# Side-chain edits in a minibinder against an NlpC/P60 domain-containing protein

A tryptophan on a helix, flanked by a glycine and an arginine, marks the site studied on this NlpC/P60 domain-containing protein. Nearby strands and loops add aliphatic, polar and charged side chains.

Target sequence: MSATVVEAARAFLGTPYRHQASTIGAGCDCLGLLRGVWRQLYGDEPMAVPAYRADMRDPLNAAALRLAAERFLLAETGPLEAGQVLLFRLNGAAEPKHCGILVSADRFIHAQERLGVIEANLTEGWSARISGRFRFPDLPLPSGERSERSDG

Starting minibinder, 83 residues: SKPIPYLEPEIEAKIKEILDLYRAGKVDEARKVALEFLGISESDVTDDDLDFRLFQVLSHYAEIANMRTAAAGGGGSKKIVAQ

Computed backbone of the complex, before any changes:
């Protein structure tokens, strides 16, 4: 499972950043990377698309990334390993606003504004911002939605 | 060793401008350049959000810069650390 997740994530490397996109080579945002990996693993997108608009001032959007991860992924408490999903929070903020996928214990892939999908070191600065860790289940978890909603 | 990631020269120049302004203590100017670089209006982002986005950008540049210094054999070596 972990090797398959890493392979799927690496297929996105070099993809330009685009809000709410999830298409290799054309555009991808941070949740779009998770959606792309999900499609590669399971062949379908049961996850709802949370809004990632710059309008993060809206409190209804504050928990979207965490809730999506909790709904569709499995919480992880063991050692850092390739294939895990990391959620990153702002300084002092409770809710994560960014995410990435570990390719090793100390490196991860993520979609970054202006830079696209890149691989980066999991530095102390990144590690201090981790607010949740997850893994992709062997079989997709039950959900109420089969496809992305057009809420973005 | 890993290949040094490509960073588009126009993007790299803007990132260096932001970093140089921070190093000179010109935080307000660095912030304005960062907002322009990200395409964000100041009214659309909290300070914490902007700080996180800057951390992301500066972290990637720091990694590339440190890799370049290591590849050059340490001459003029100066570690860049994003906070």
């Amino acid at each position: 499972m972990s090797a398959t997740v890493v392979e799927a994530a690496r297929a996105f490397l070099g993809t330009p950043y685009r809000h709410q996109a999830s298409t290799i080579g054309a555009g991808c945002d941070c949740l779009g990377l998770l959606r792309g990996v999900w499609r590669q693993l399971y062949g379908d997108e049961p996850m709802a698309v949370p809004a990632y608009r710059a309008d993060m001032r809206d409190p209804l959007n504050a928990a979207a990334l965490r809730l999506a991860a909790e709904r569709f992924l499995l919480a992880e408490t063991g050692p850092l390993e390739a294939g895990q999903v990391l959620l990153f929070r702002l300084n002092g903020a409770a809710e994560p606003k960014h995410c990435g996928i570990l390719v090793s214990a100390d490196r991860f892939i993520h979609a970054q504004e202006r830079l696209g999908v890149i691989e980066a070191n999991l530095t102390e600065g990144w590690s201090a911002r981790i607010s949740g860790r997850f893994r992709f289940p062997d079989l997709p978890l039950p959900s109420g939605e089969r496809s992305e909603r057009s809420d973005g | 060793s890993k290949p040094i990631p490509y960073l588009e020269p126009e993007i790299e120049a803007k990132i260096k401008e932001i970093l140089d302004l921070y190093r000179a203590g010109k935080v307000d100017e660095a912030r304005k350049v960062a907002l322009e670089f990200l395409g964000i209006s100041e009214s659309d982002v909290t300070d914490d959000d902007l700080d996180f986005r800057l951390f992301q950008v500066l972290s990637h540049y720091a990694e590339i810069a440190n890799m370049r210094t290591a590849a050059a054999g340490g001459g003029g070596s100066k570690k860049i650390v994003a906070q």

All structures and binding outcomes described here were computed, and none was measured. The starting binder met the target mainly through its third helix. Each mutant was compared with the parent sequence, meaning the best design up to that point, and edits were carried forward only where stated.

## Q56K

Q56K, in helix 3, was predicted to bind far more weakly. The glutamine had rested against target H98, Q112 and W126, with its backbone hydrogen-bonded to Q112. With lysine, the binder could not be placed reliably, which suggests that this partly aromatic surface accommodates a neutral amide better than a longer, charged side chain.

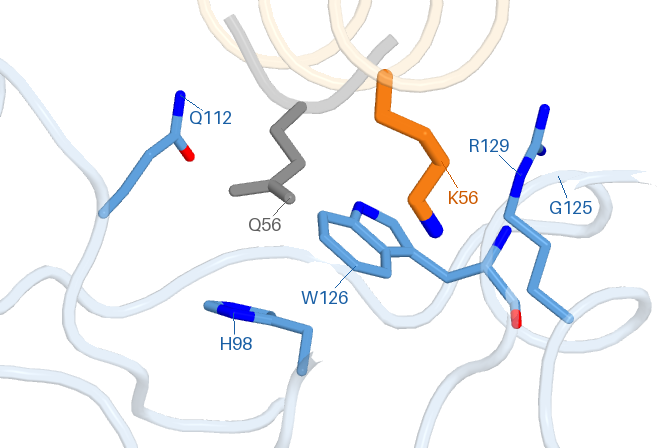
Q56K laid onto the earlier pose, with the old side chain in gray, the new one in orange, and target H98, Q112, G125, W126 and R129 in blue. Each close-up shows one of several predicted models, with close polar atoms joined by dashes; the description keeps to bonds found in a majority of the models.

## I15M

I15M, in helix 1, outperformed the parent sequence in silico and was carried forward. Isoleucine had made no consistent target contact, whereas methionine reached target L115, probably because its unbranched chain extends farther. The pose shifted, costing binder D48 its contact with target L90 and binder Q56 its backbone hydrogen bond.

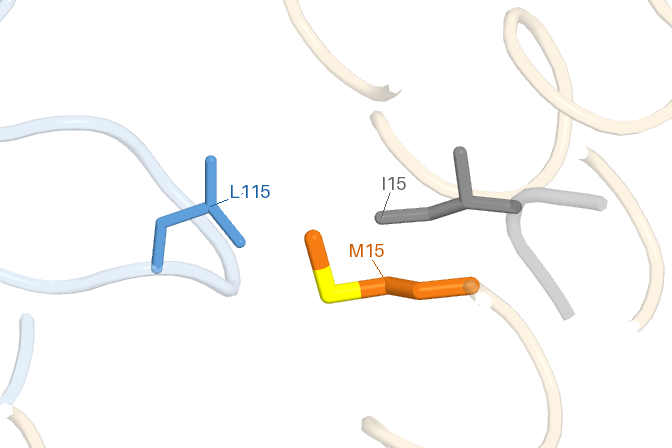
I15M with target L115.

## E63V

The predicted effect of E63V, in helix 3, was strongly negative. Glutamate had formed a salt bridge with target R107, while valine only grazed target N121. A short nonpolar side chain cannot pair with the arginine's charge, which likely explains the loss.

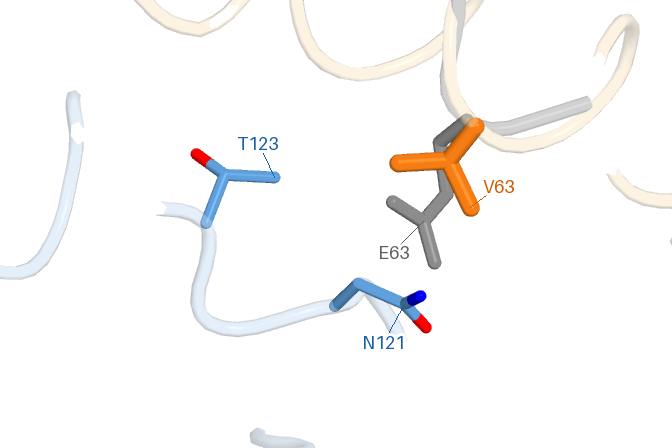
E63V with target N121 and T123, the old binder laid onto the new pose.

## F52Q

F52Q was expected to reduce affinity sharply. This helix 3 phenylalanine had nestled among target L90, G125, W126 and R129, and the mutant had no dependable binding pose. A polar amide presumably could not replace the ring's broad hydrophobic face.

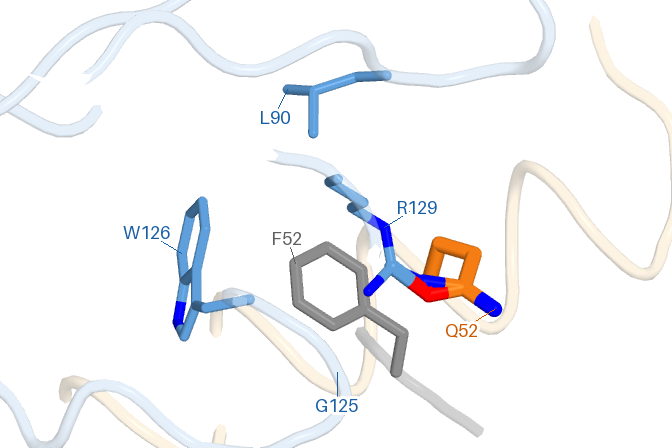
F52Q with target L90, G125, W126 and R129.

## H60I

H60I, also in helix 3, underperformed by a wide margin in silico. Isoleucine kept the histidine's contacts with target L115 and I118 and added Q112, while binder E63 gained a hydrogen bond to target N121 in a shifted pose. These contacts did not explain the decline.

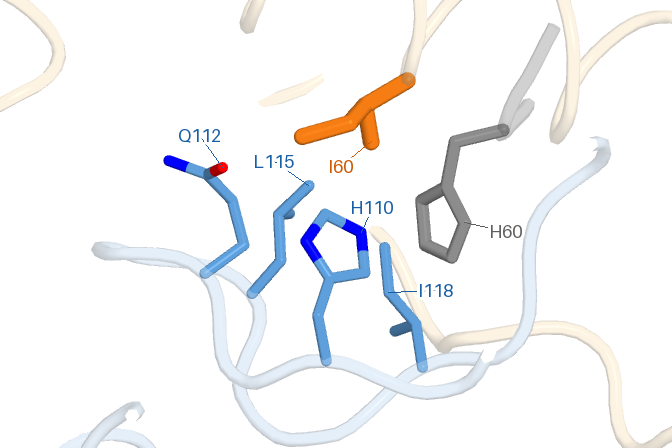
H60I with target H110, Q112, L115 and I118.

## D48E

D48E left predicted binding about the same. In the parent sequence, this helix 3 aspartate formed a salt bridge with target R129; the longer glutamate lay against target N91 instead. That particular charge pair therefore appeared replaceable.

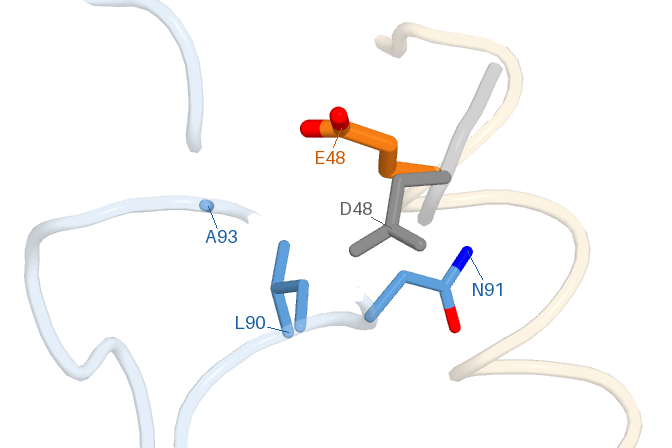
D48E with target L90, N91 and A93, the old binder laid onto the new pose.

## V57I

V57I was predicted to bind far more tightly and joined I15M in the parent sequence. Valine had lacked a stable target contact, and isoleucine only brushed target Q112. However, the pose shifted, binder R53 settled against target E113, and the backbone of binder Q56 regained its hydrogen bond to Q112. The extra carbon may thus have acted indirectly, by seating helix 3 better.

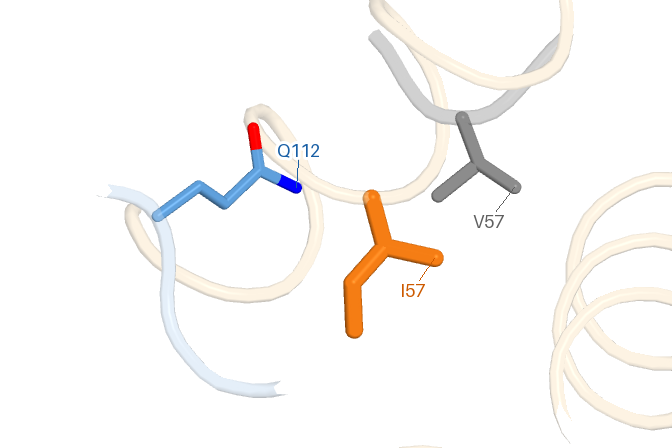
V57I with target Q112.

## F52Y

F52Y had a large negative predicted effect. Tyrosine touched the same target residues as phenylalanine (L90, H98, W126 and R129), although binder R53 lost its close packing with target E113. The added hydroxyl may have been hard to fit or bury. Together with F52Q, this suggested a need for a wholly nonpolar ring.

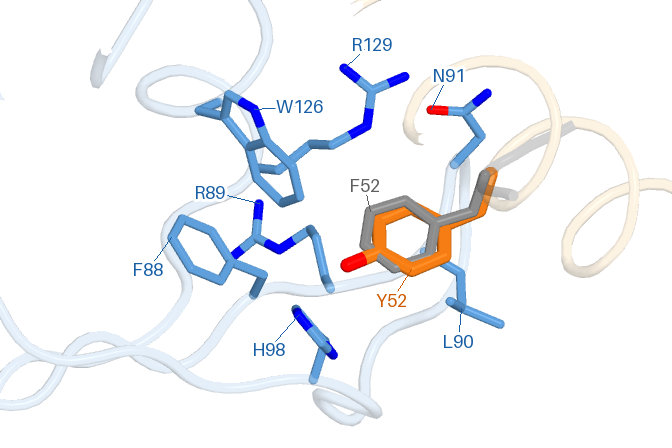
F52Y with target F88, R89, L90, N91, H98, W126 and R129.

## F55K

The F55K mutant was predicted to bind more weakly. From helix 3, phenylalanine had covered target G125, W126 and R129, whereas lysine found no lasting partner. The binder shifted, forming salt bridges from D48 and D49 to target R129 but losing packing at target H98 and E113. The new charge pairs apparently did not make up for the ring.

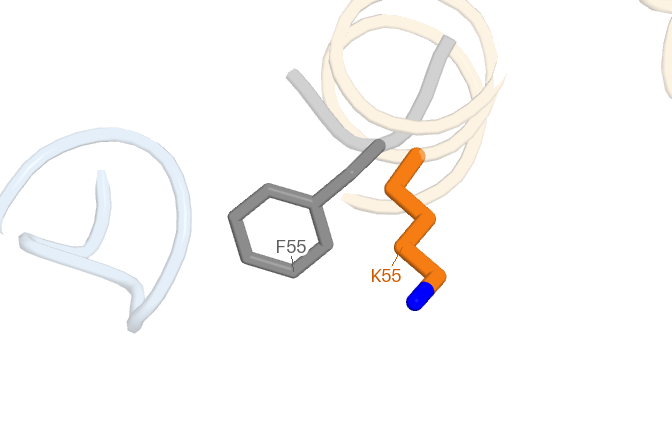
F55K, the old binder laid onto the new pose, with no target residue near enough to draw.

## Q83R

Q83R, at the binder's C terminus, was essentially neutral in silico. Both residues hydrogen-bonded to target R129 through the backbone, which probably made the side chain unimportant.

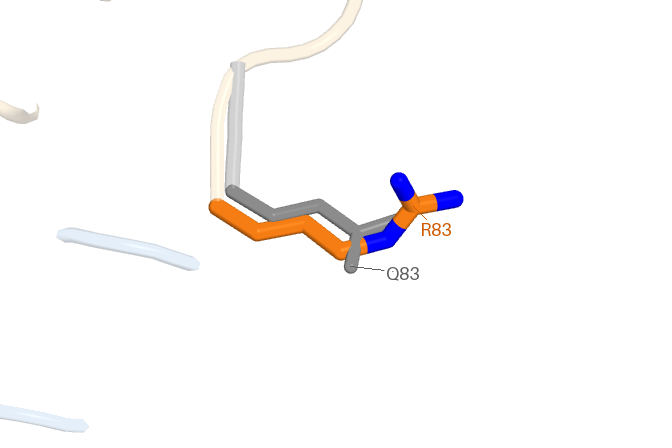
Q83R, with no target residue near enough to draw.

## R53P

R53P was expected to reduce affinity greatly. Arginine had lain along target E113 and formed a salt bridge with it, while proline held no stable contact. The pose moved, and binder F52 separated from target L90 and H98. Proline both removes the charge and lacks the backbone NH used in helical hydrogen bonding, so distortion of helix 3 may have contributed.

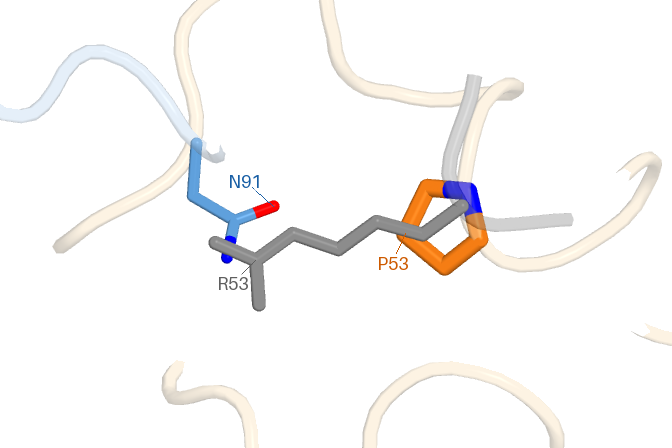
R53P with target N91, the old binder laid onto the new pose.

## A82I

A82I, in the C-terminal loop, had a positive predicted effect and was added to the parent sequence. Alanine had made no regular target contact; isoleucine lightly touched target G125, while binder S59 lost a hydrogen bond to target W126. Extra nonpolar surface near the target helix may have helped, though so faint a contact is an incomplete explanation.

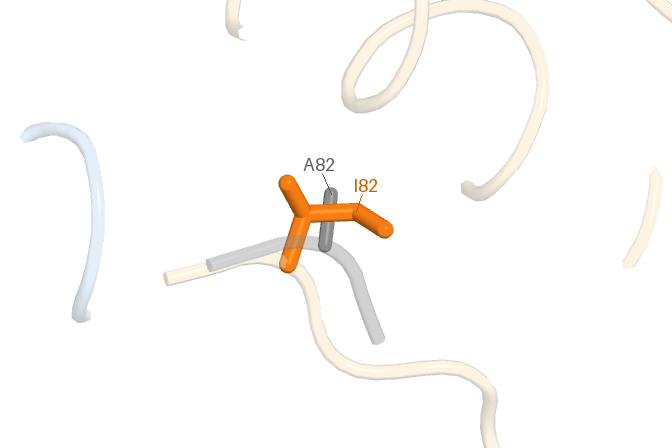
A82I, with no target residue near enough to draw.

## K2N

K2N, in the N-terminal loop, made little difference to predicted affinity. Lysine had paired with target E119 but also sat against the like-charged target R107. Asparagine only skimmed R107, so the lost attraction and the relieved repulsion may have cancelled.

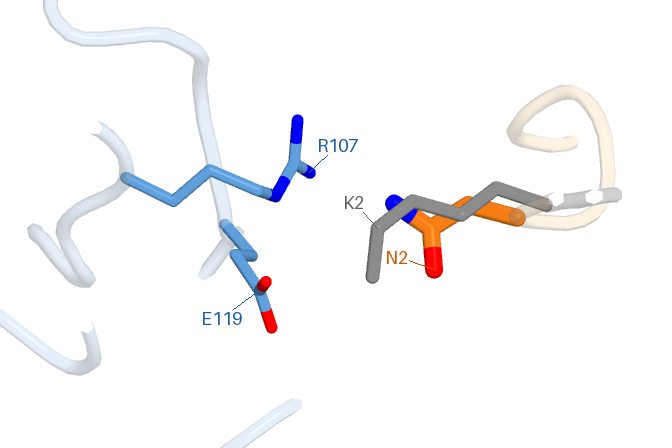
K2N with target R107 and E119.

## D49E

D49E performed on a par with the parent sequence in silico. The longer side chain turned a marginal contact between this helix 3 position and target L90 into a fuller one, with no evident benefit.

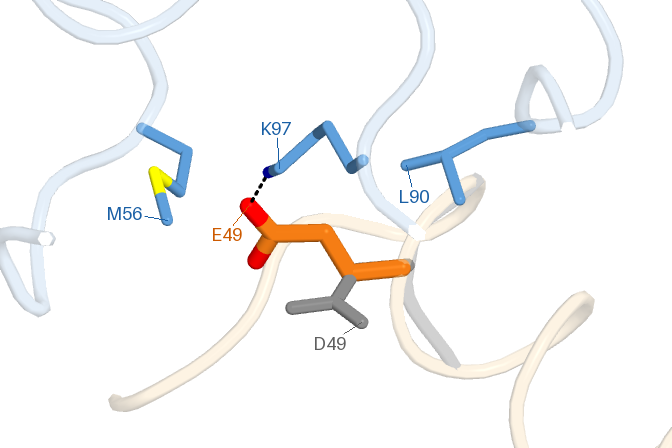
D49E with target M56, L90 and K97.

## K2H

Expected affinity was roughly unchanged by K2H. Histidine stayed against target R107 and hydrogen-bonded to it, but gave up the lysine's salt bridge with target E119. With three different residues performing alike, position 2 appeared tolerant.

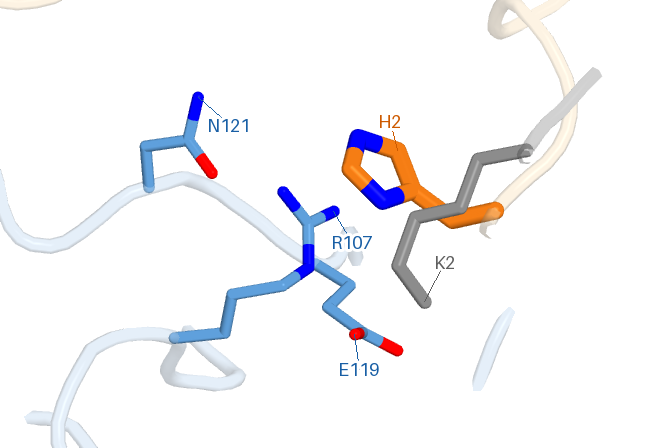
K2H with target R107, E119 and N121.

## F55H

F55H was predicted to bind much more weakly. Histidine lost the phenylalanine's contacts with target G125, W126 and R129 and scarcely reached T123. As with lysine, the binder shifted and its D48 and D49 paired with target R129. A smaller, more polar ring seemed a poor substitute despite being aromatic.

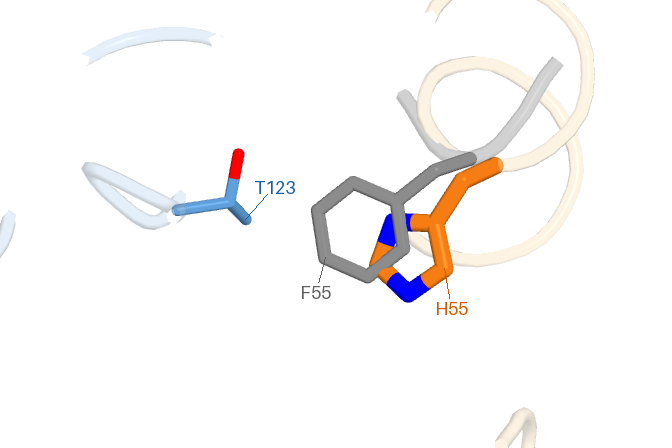
F55H with target T123, the old binder laid onto the new pose.

## F55V

F55V underperformed severely in silico. Valine kept no persistent target contact, and in the altered pose binder K2, L38 and D48 lost their packing with target R107, E113 and L90, respectively. Hydrophobicity alone was apparently insufficient: all three replacements pointed to a need for a large, flat, nonpolar side chain over target G125 and W126.

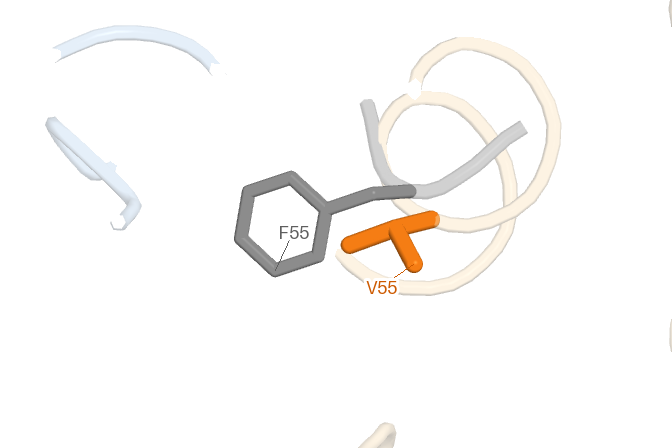
F55V, the old binder laid onto the new pose, with no target residue near enough to draw.

## I57E

For I57E, the predicted effect was strongly negative. Glutamate lost the isoleucine's light touch on target Q112, and the pose shifted, with packing lost at target L90, R107 and E113. As with V57I, a large effect arose from little direct contact, suggesting that nonpolar bulk here supports the binder's shape or placement.

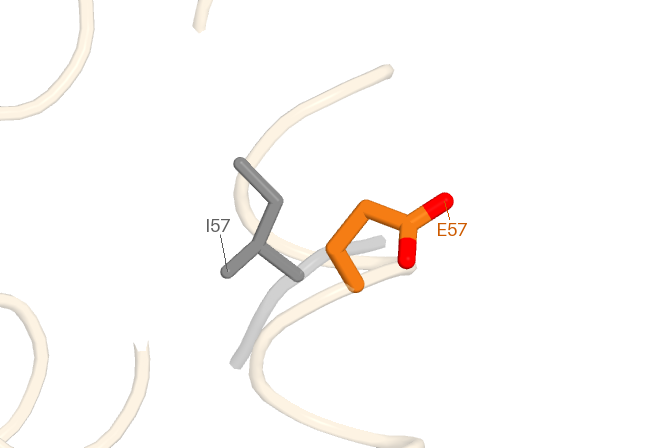
I57E, the old binder laid onto the new pose, with no target residue near enough to draw.

## I15M, V57I and A82I combined

The best design carried I15M, V57I and A82I. It was predicted to bind far more tightly than the starting design, and its interface was modelled with confidence.

Final sequence: SKPIPYLEPEIEAKMKEILDLYRAGKVDEARKVALEFLGISESDVTDDDLDFRLFQILSHYAEIANMRTAAAGGGGSKKIVIQ

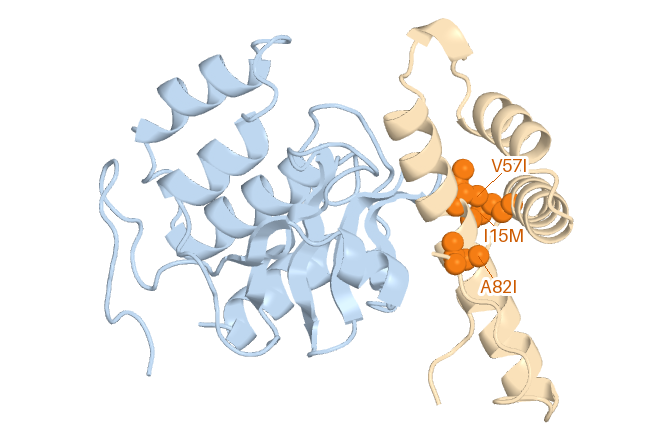
The final complex, with the target in pale blue, the binder in pale orange and the side chains that differ from the start as orange spheres.

## What the predictions favor

The predictions favor a binder helix that presents two phenylalanines around target W126: F52 toward target L90 and H98, and F55 over target G125, both also meeting R129. Along that helix they favor a neutral glutamine at 56, histidine at 60 beside target L115 and I118, and complementary charges, with binder R53 facing target E113 and binder E63 facing target R107. Nonpolar support is preferred from isoleucine at 57, methionine at 15 and isoleucine at 82.

Binder positions 2, 48, 49 and 83 tolerated the polar replacements tested. The predictions argue against smaller or more polar residues at 52 and 55, even tyrosine at 52, and against lysine at 56, glutamate at 57, proline at 53, isoleucine at 60 and valine at 63.